# Side-chain edits in a minibinder against a DUF3143 protein

The target was a DUF3143 domain-containing protein from Cyanobacteriota.

Target sequence: MTLLPTDDTPLYNHPLPEIEQWLTSMGCQQDESELHCWHITKPDWRAEVCLDIEELTVRYHPTNDSASADNVRGSGDRSIFRTFKYSLSRQDIENAVFAGP

Starting binder sequence: SNEEEERIFNLKKMVKEMGVELSPEVEKEVEKFAKELEKYYKKLKGKKSEDLIKRTENNFEYLLSDYKENKDDETFKKYLERYVSDLKRAAEKQ

Computed backbone of the complex, before any changes:
Amino acid sequence: MTLLPTDDTPLYNHPLPEIEQWLTSMGCQQDESELHCWHITKPDWRAEVCLDIEELTVRYHPTNDSASADNVRGSGDRSIFRTFKYSLSRQDIENAVFAGP
Amino acid sequence: SNEEEERIFNLKKMVKEMGVELSPEVEKEVEKFAKELEKYYKKLKGKKSEDLIKRTENNFEYLLSDYKENKDDETFKKYLERYVSDLKRAAEKQ
Repeated sequence: MTLLPTDDTPLYNHPLPEIEQWLTSMGCQQDESELHCWHITKPDWRAEVCLDIEELTVRYHPTNDSASADNVRGSGDRSIFRTFKYSLSRQDIENAVFAGP
Repeated sequence: SNEEEERIFNLKKMVKEMGVELSPEVEKEVEKFAKELEKYYKKLKGKKSEDLIKRTENNFEYLLSDYKENKDDETFKKYLERYVSDLKRAAEKQ
């Protein structure tokens, strides 16, 4: 039996191989060139999830049906950027990240 | 250097204490990893990303535990290289 941390422990307590398996299980695919970055596509949004050195970062992109003419004219970049400290539990990060923007 | 030799000794001590047997090729990879870890410890000490050193040491311990069970040299080497890549990227961003 493995000695893996429970999902209510801080993400920095989880070994990297477990974290990458976790991202895969959530539907993420590892970027082919930036190996610390992961991509996920959902019906309503897509995101890049990166295991940056000091924090986990997420950049969300809404789908085209959220891009009304007013919204598109207001910005050339409609992405939403969020960061999560590694001191947060894996479960808290999971709930926050994969619920979407 | 003395710091590199000490780190090699400490990692090999961990391998022995955990009861993990390494092939000569994998043992060479551990020695290489120890030198890189010391190199990046020096570059990251006192800096924003210093905690990555402790996290990398924890990742190495987990990797040894996993290797004891599966004896997968390729996966072991892959993750050592990934850990060094992360340390390098952290140092370049400082």

All structures and outcomes described here were predicted by a model, and none was measured experimentally.

## Round 1. Tyr62Gln

Tyr62Gln gave a worse predicted binder. In the binder's fourth helix, Tyr62 had rested against target Leu4, Pro15 and Pro17, whereas the glutamine variant could not be placed reliably. Aromatic rings pack well against proline, and a flexible, polar amide was probably a poor substitute. Tyrosine stayed.

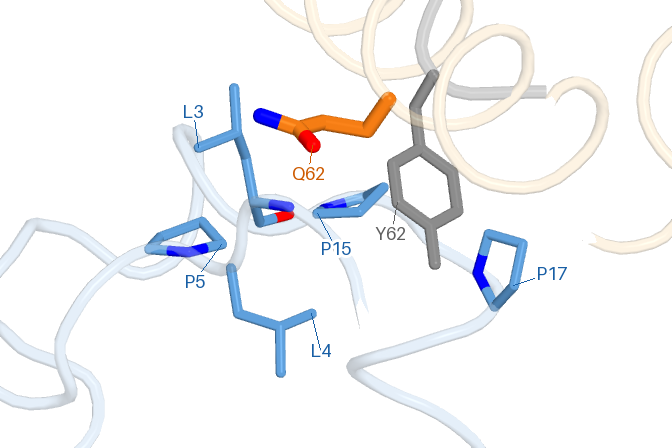
Tyr62Gln near target Leu4, Pro15 and Pro17, with the old side chain gray, the new one orange and target residues blue. In every panel, a dashed line is a polar contact in that particular model; the text follows the consensus of the predictions, so the two can differ.

## Round 2. Lys48Leu

The model indicated that Lys48Leu strengthened the interface. Lys48, in a binder loop, had packed against target Glu54 and formed a salt bridge with it; leucine only grazed that residue. Elsewhere, binder Asp51 and Arg55 gained packing against target Tyr12, and binder Leu87 against target Ile53, while binder Tyr83 and Arg89 lost theirs with target Leu16 and Ile53, respectively. The rearrangement may have outweighed the lost salt bridge. The edit was carried forward.

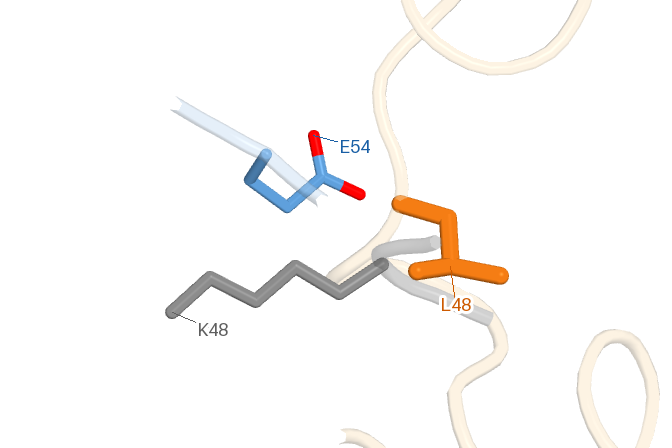
Lys48Leu beside target Glu54.

## Round 3. Arg82Ser

Arg82Ser pushed predicted binding sharply downward. From the binder's fifth helix, Arg82 had packed against target Leu16 and Leu35, formed a salt bridge with Glu20 and hydrogen-bonded to the Leu35 backbone. The serine variant yielded no trustworthy bound structure, leaving it unclear which of these roles mattered most. Arginine was retained.

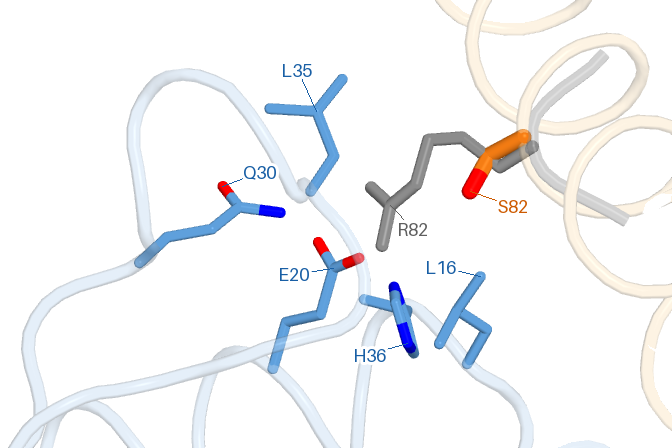
Arg82Ser with target Leu16, Glu20 and Leu35.

## Round 4. Arg89Lys

Introducing Arg89Lys into the binder decreased its predicted affinity. Arg89, in the fifth helix, had lain against target His36 and hydrogen-bonded to it. Lysine instead formed a salt bridge with target Glu34. Positive charge alone apparently could not replace the fit of arginine's flat guanidinium group to the histidine, and the edit was dropped.

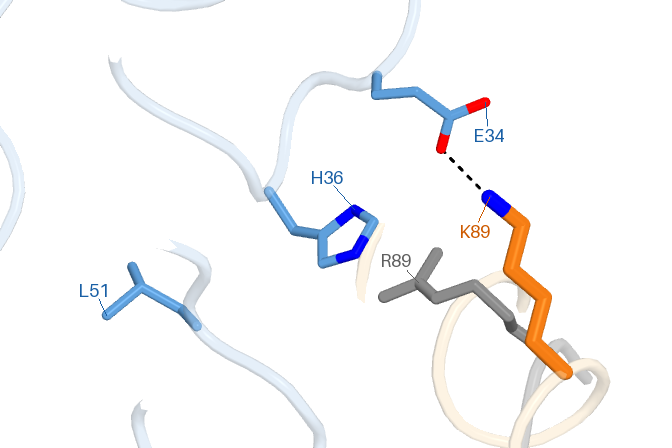
Arg89Lys near target Glu34, His36 and Leu51.

## Round 5. Arg89Trp

By the model's reckoning, the Arg89Trp variant was a far weaker binder than the best design so far. It removed the arginine that engaged target His36, and no dependable binding arrangement emerged. The bulky, rigid indole may have been hard to accommodate. Arginine again stayed.

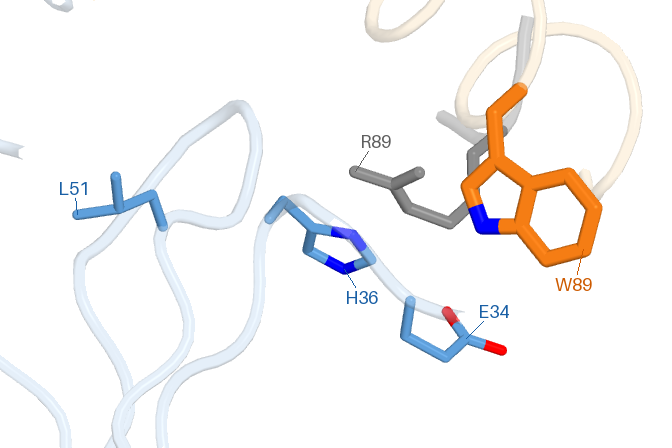
Arg89Trp near target Glu34, His36 and Leu51.

## Round 6. Phe33Lys

Adding Phe33Lys to the binder was expected to make binding much tighter. Neither side chain at this third-helix position made lasting contact with the target. Elsewhere, binder Lys54 gained a hydrogen bond to target Tyr12, and binder Tyr83 returned to target Leu16. Binder Leu87 lost its packing against target Ile53, and binder Arg89 lost both its packing and its hydrogen bond with target His36.

These exchanges did not readily explain so large a gain; an indirect effect on the binder's fold was one possibility. The edit was kept alongside Lys48Leu.

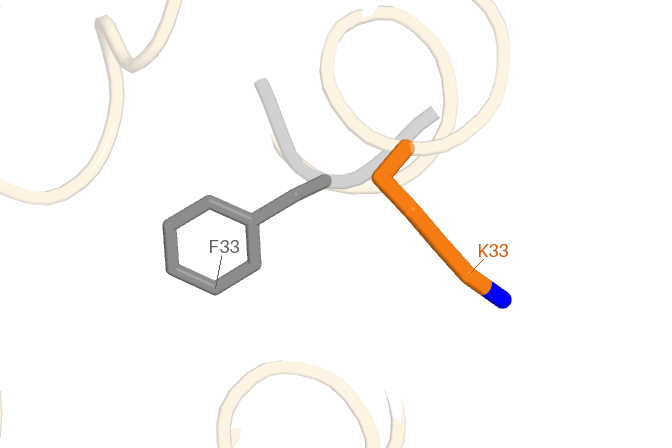
Phe33Lys, with the old binder overlaid on the new pose and no target residue near enough to draw.

## Round 7. Arg82Ile

Arg82Ile brought essentially no change in predicted binding. Isoleucine still packed against target Leu16 but gave up the salt bridge to Glu20 and the contacts with Leu35. This suggested that nonpolar contact with the target's Leu16 could suffice here. With no clear gain, the edit was set aside.

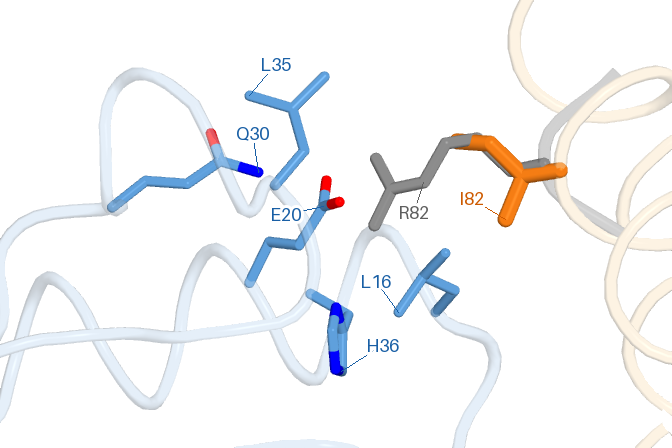
Arg82Ile with target Leu16, Glu20 and Leu35.

## Round 8. Arg82Ser

According to the model, Arg82Ser weakened the interface of the design now carrying Phe33Lys, though less severely than in round 3. Like isoleucine, serine lost arginine's polar contacts, but it also scarcely reached target Leu16. The comparison pointed to lost packing as the likelier cause of the penalty. The edit was discarded.

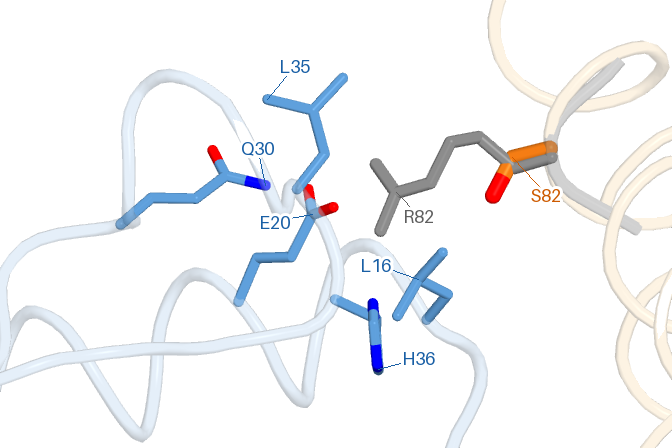
Arg82Ser among target Leu16, Glu20, Gln30, Leu35 and His36.

## Round 9. Glu69Asn

In essence, Glu69Asn moved predicted binding neither up nor down. Glu69, in the binder's fourth helix, had packed against target Met1; the shorter asparagine merely brushed Met1 and Thr2. The hydrogen bond from binder Lys54 to target Tyr12 also disappeared. Neither interaction seemed important, and the edit was not adopted.

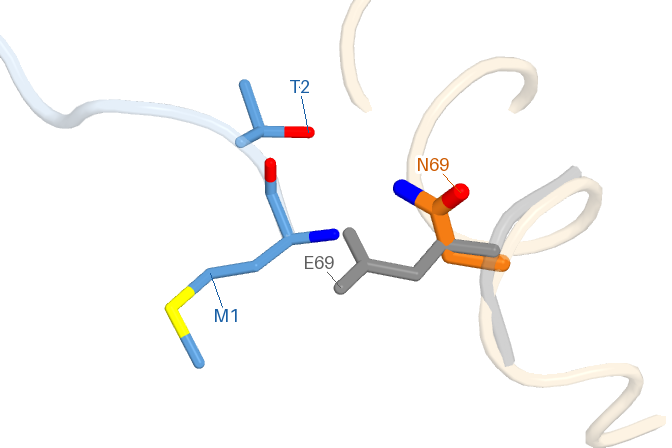
Glu69Asn beside target Met1 and Thr2.

## Round 10. Leu52Ala

Introducing Leu52Ala into the binder increased its computed affinity. Leu52, in the fourth helix, had packed against target Ile53, whereas alanine met both Ile53 and Glu54. Binder Ser49 gained a backbone hydrogen bond to target Glu54, and binder Arg89 settled back against target His36. Hydrogen bonds from binder Lys54 to target Tyr12 and from binder Arg55 to the target's Ile53 backbone were lost.

The smaller side chain plausibly let this target loop sit closer to the binder. The edit joined Lys48Leu/Phe33Lys in the best design so far.

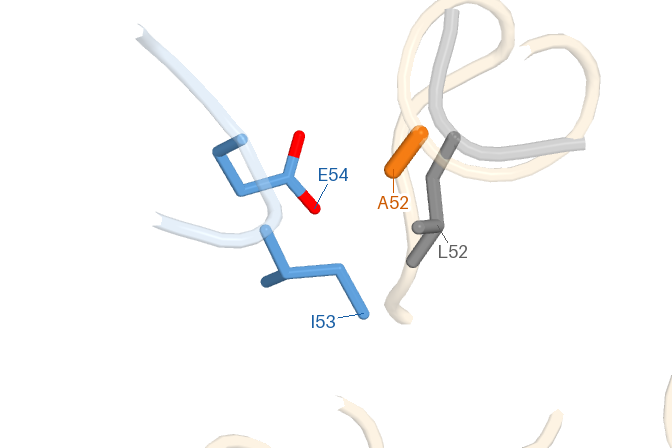
Leu52Ala beside target Ile53 and Glu54.

## Round 11. Arg89Lys

As the model judged it, the Arg89Lys variant was now about as good a binder as the best design so far. Arginine's packing against target His36 gave way to glancing contact with Glu34 and His36, while binder Asp51 gained a hydrogen bond to the target's Ser87 backbone. Unlike in round 4, arginine had no hydrogen bond to lose, which may explain the tolerance. The edit was not kept.

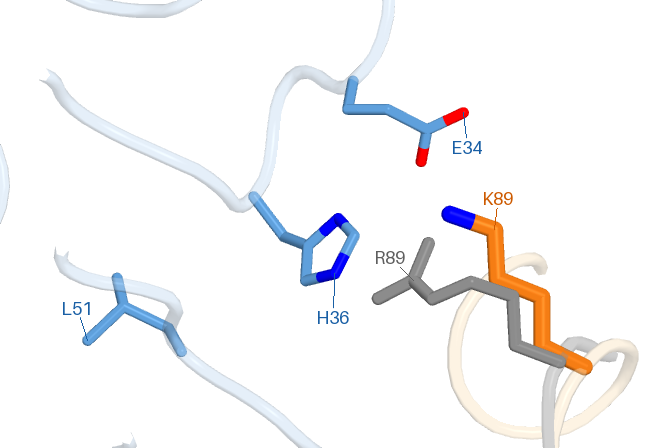
Arg89Lys with target Glu34, His36 and Leu51.

## Round 12. Tyr79Trp

Adding Tyr79Trp was predicted to make little difference to binding. From the binder's fifth helix, either ring covered target Leu16, Pro17 and Glu20, but only tyrosine hydrogen-bonded to Glu20. Aromatic packing therefore looked like the position's main contribution. Tyrosine remained.

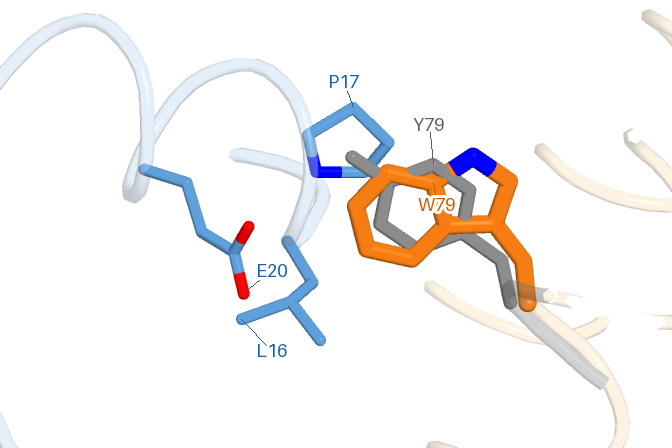
Tyr79Trp with target Leu16, Pro17 and Glu20.

## Round 13. Asp86Leu

Asp86Leu produced no appreciable change in modelled binding. Asp86, in the binder's fifth helix, had only skimmed target His36, Leu51 and Ile53, while leucine packed against His36. Binder Arg55 gained hydrogen bonds to target Tyr86 and the backbones of Asp52 and Ile53. However, binder Ala52 lost its packing against target Glu54, and binder Asn58 lost its packing against target Asn13 and its hydrogen bond to that residue's backbone. Gains and losses apparently cancelled, and the edit was left out.

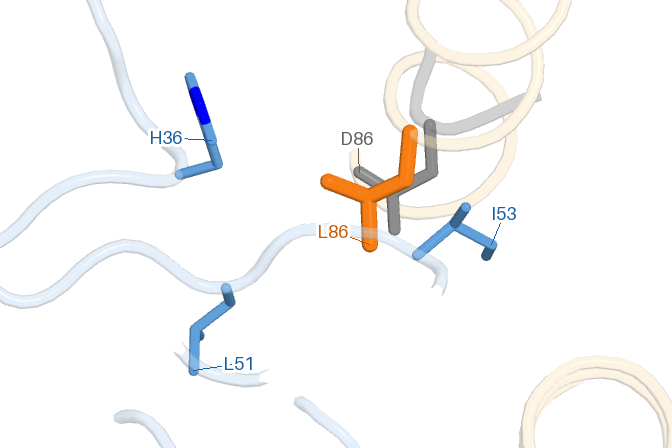
Asp86Leu near target His36, Leu51 and Ile53.

## Round 14. Ser65Thr

In the model, Ser65Thr left the interface about as strong as before. Ser65, in the binder's fourth helix, had made only marginal contact with target Thr2, and threonine found no consistent partner. There seemed to be little at stake at this position, and serine stayed.

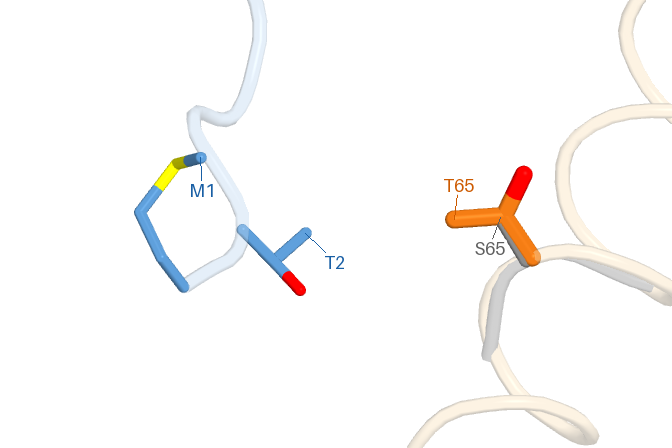
Ser65Thr near target Met1 and Thr2.

## Round 15. Arg82His

Arg82His pushed predicted binding in neither direction. Histidine preserved packing against target Leu16 and Leu35 without the Glu20 salt bridge or the hydrogen bond to the Leu35 backbone. As with isoleucine, covering the nonpolar surface appeared sufficient. The edit was not carried forward.

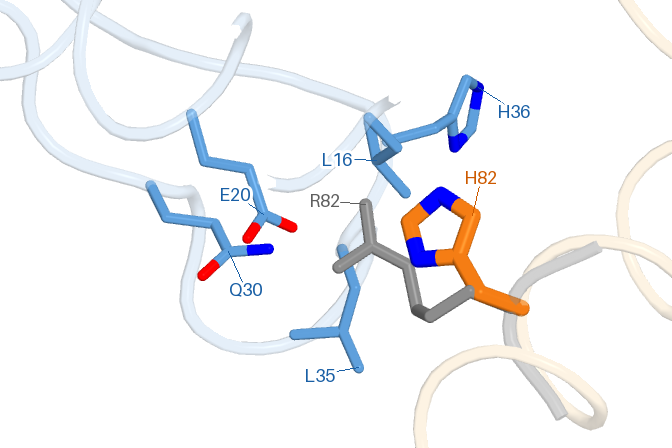
Arg82His with target Leu16, Glu20 and Leu35.

## Round 16. Arg82Asn

Introducing Arg82Asn left the binder's predicted affinity roughly unchanged. Of arginine's contacts, asparagine kept only the packing against target Leu16. Binder Leu48 and Asp86 gained packing against target Ile53, while binder Asn58 and Tyr83 lost theirs with target Asn13 and Leu16, respectively. Even a polar side chain seemed acceptable if it reached the target's Leu16. Arginine was retained.

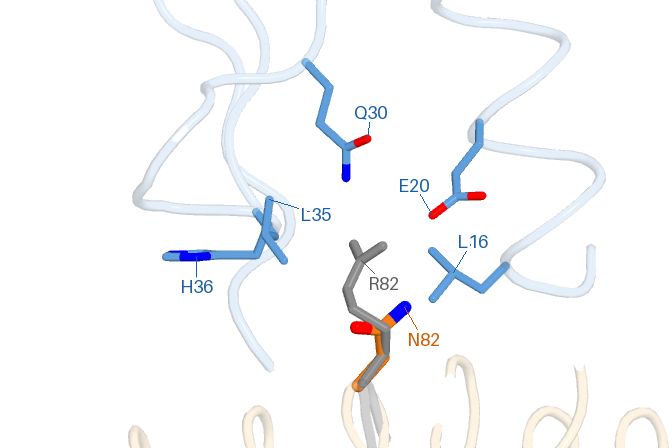
Arg82Asn with target Leu16, Glu20 and Leu35.

## Round 17. Glu61Met

By the model's estimate, the Glu61Met variant bound about as well as the best design so far. Neither glutamate nor methionine at this fourth-helix position engaged the target persistently, so the added hydrophobic surface presumably went unused. The edit was set aside.

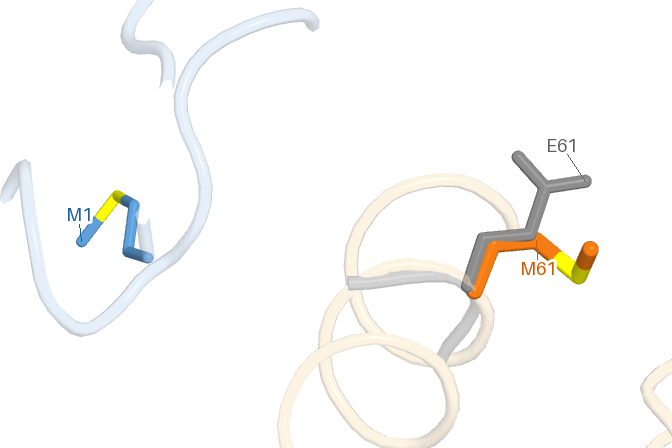
Glu61Met near target Met1.

## Round 18. Tyr62Leu

Adding Tyr62Leu to the binder was expected to make binding weaker. Tyrosine had spanned target Pro15 and Pro17, but leucine reached only Pro15. Binder Asn58 also lost its packing against target Asn13 and its hydrogen bond to that backbone. Together with the glutamine result, this suggested that the site needed the breadth of a ring, beyond hydrophobicity alone. Tyrosine was kept.

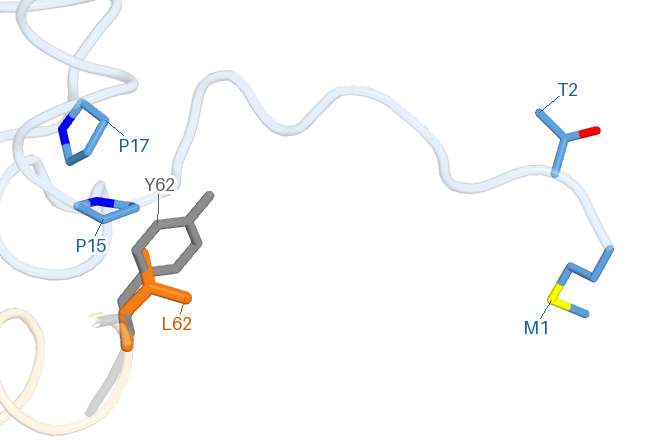
Tyr62Leu with target Met1, Thr2, Pro15 and Pro17.

## Round 19. Arg89Leu

Arg89Leu gave no real change in predicted binding. Arginine had rested against target His36, whereas leucine held no stable contact with the target. As in round 11, that packing appeared dispensable at this stage. The edit was not adopted.

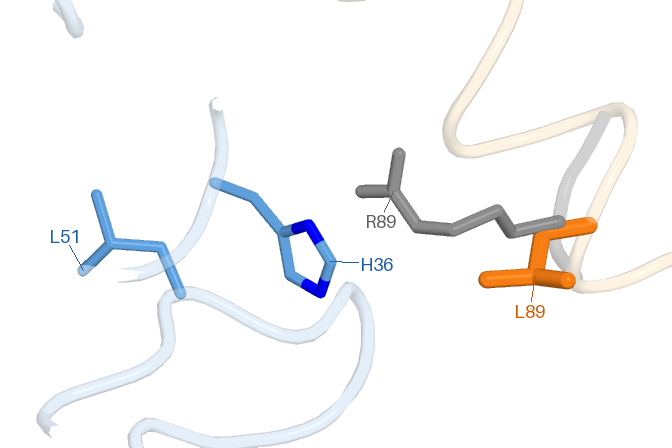
Arg89Leu near target His36 and Leu51.

## The final design and the target's preferences

The best design overall carried Phe33Lys/Lys48Leu/Leu52Ala. It was predicted to bind far better than the starting design, and its interface was modelled with confidence.

Final binder sequence: SNEEEERIFNLKKMVKEMGVELSPEVEKEVEKKAKELEKYYKKLKGKLSEDAIKRTENNFEYLLSDYKENKDDETFKKYLERYVSDLKRAAEKQ

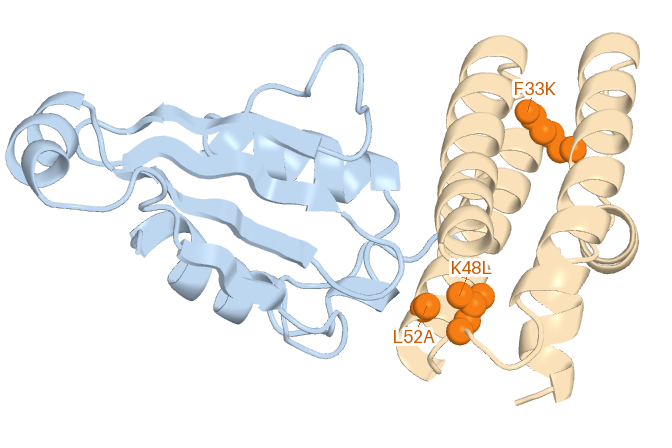
The final complex, with the target pale blue, the binder pale orange and the side chains that differ from the start as orange spheres.

The predictions favored a binder that covered the target's Pro15, Leu16 and Pro17. Binder position 62 did best with tyrosine, position 79 accepted tyrosine or tryptophan, and position 82 appeared to need enough side chain to pack against target Leu16, as arginine, isoleucine, histidine and asparagine all did. Binder Tyr83 added packing there, while binder Asn58 and Asn59 hydrogen-bonded to the nearby target backbone, although these positions were never varied.

At the target's Ile53 and Glu54, the predictions favored a small alanine at binder position 52 and leucine over a salt-bridging lysine at 48, with binder Ser49, Leu87 and Ala90 completing the contact. Binder Asp51, Lys54 and Arg55 lay against target Tyr12. Away from the interface, lysine was strongly preferred to phenylalanine at binder position 33, for reasons the contacts left unclear.

The binder residues to avoid, on these predictions, were glutamine or leucine at 62, serine at 82, and tryptophan or lysine at 89 where arginine hydrogen-bonded to target His36. Overall, close packing against the target's prolines and aliphatic side chains appeared to matter more than any individual salt bridge.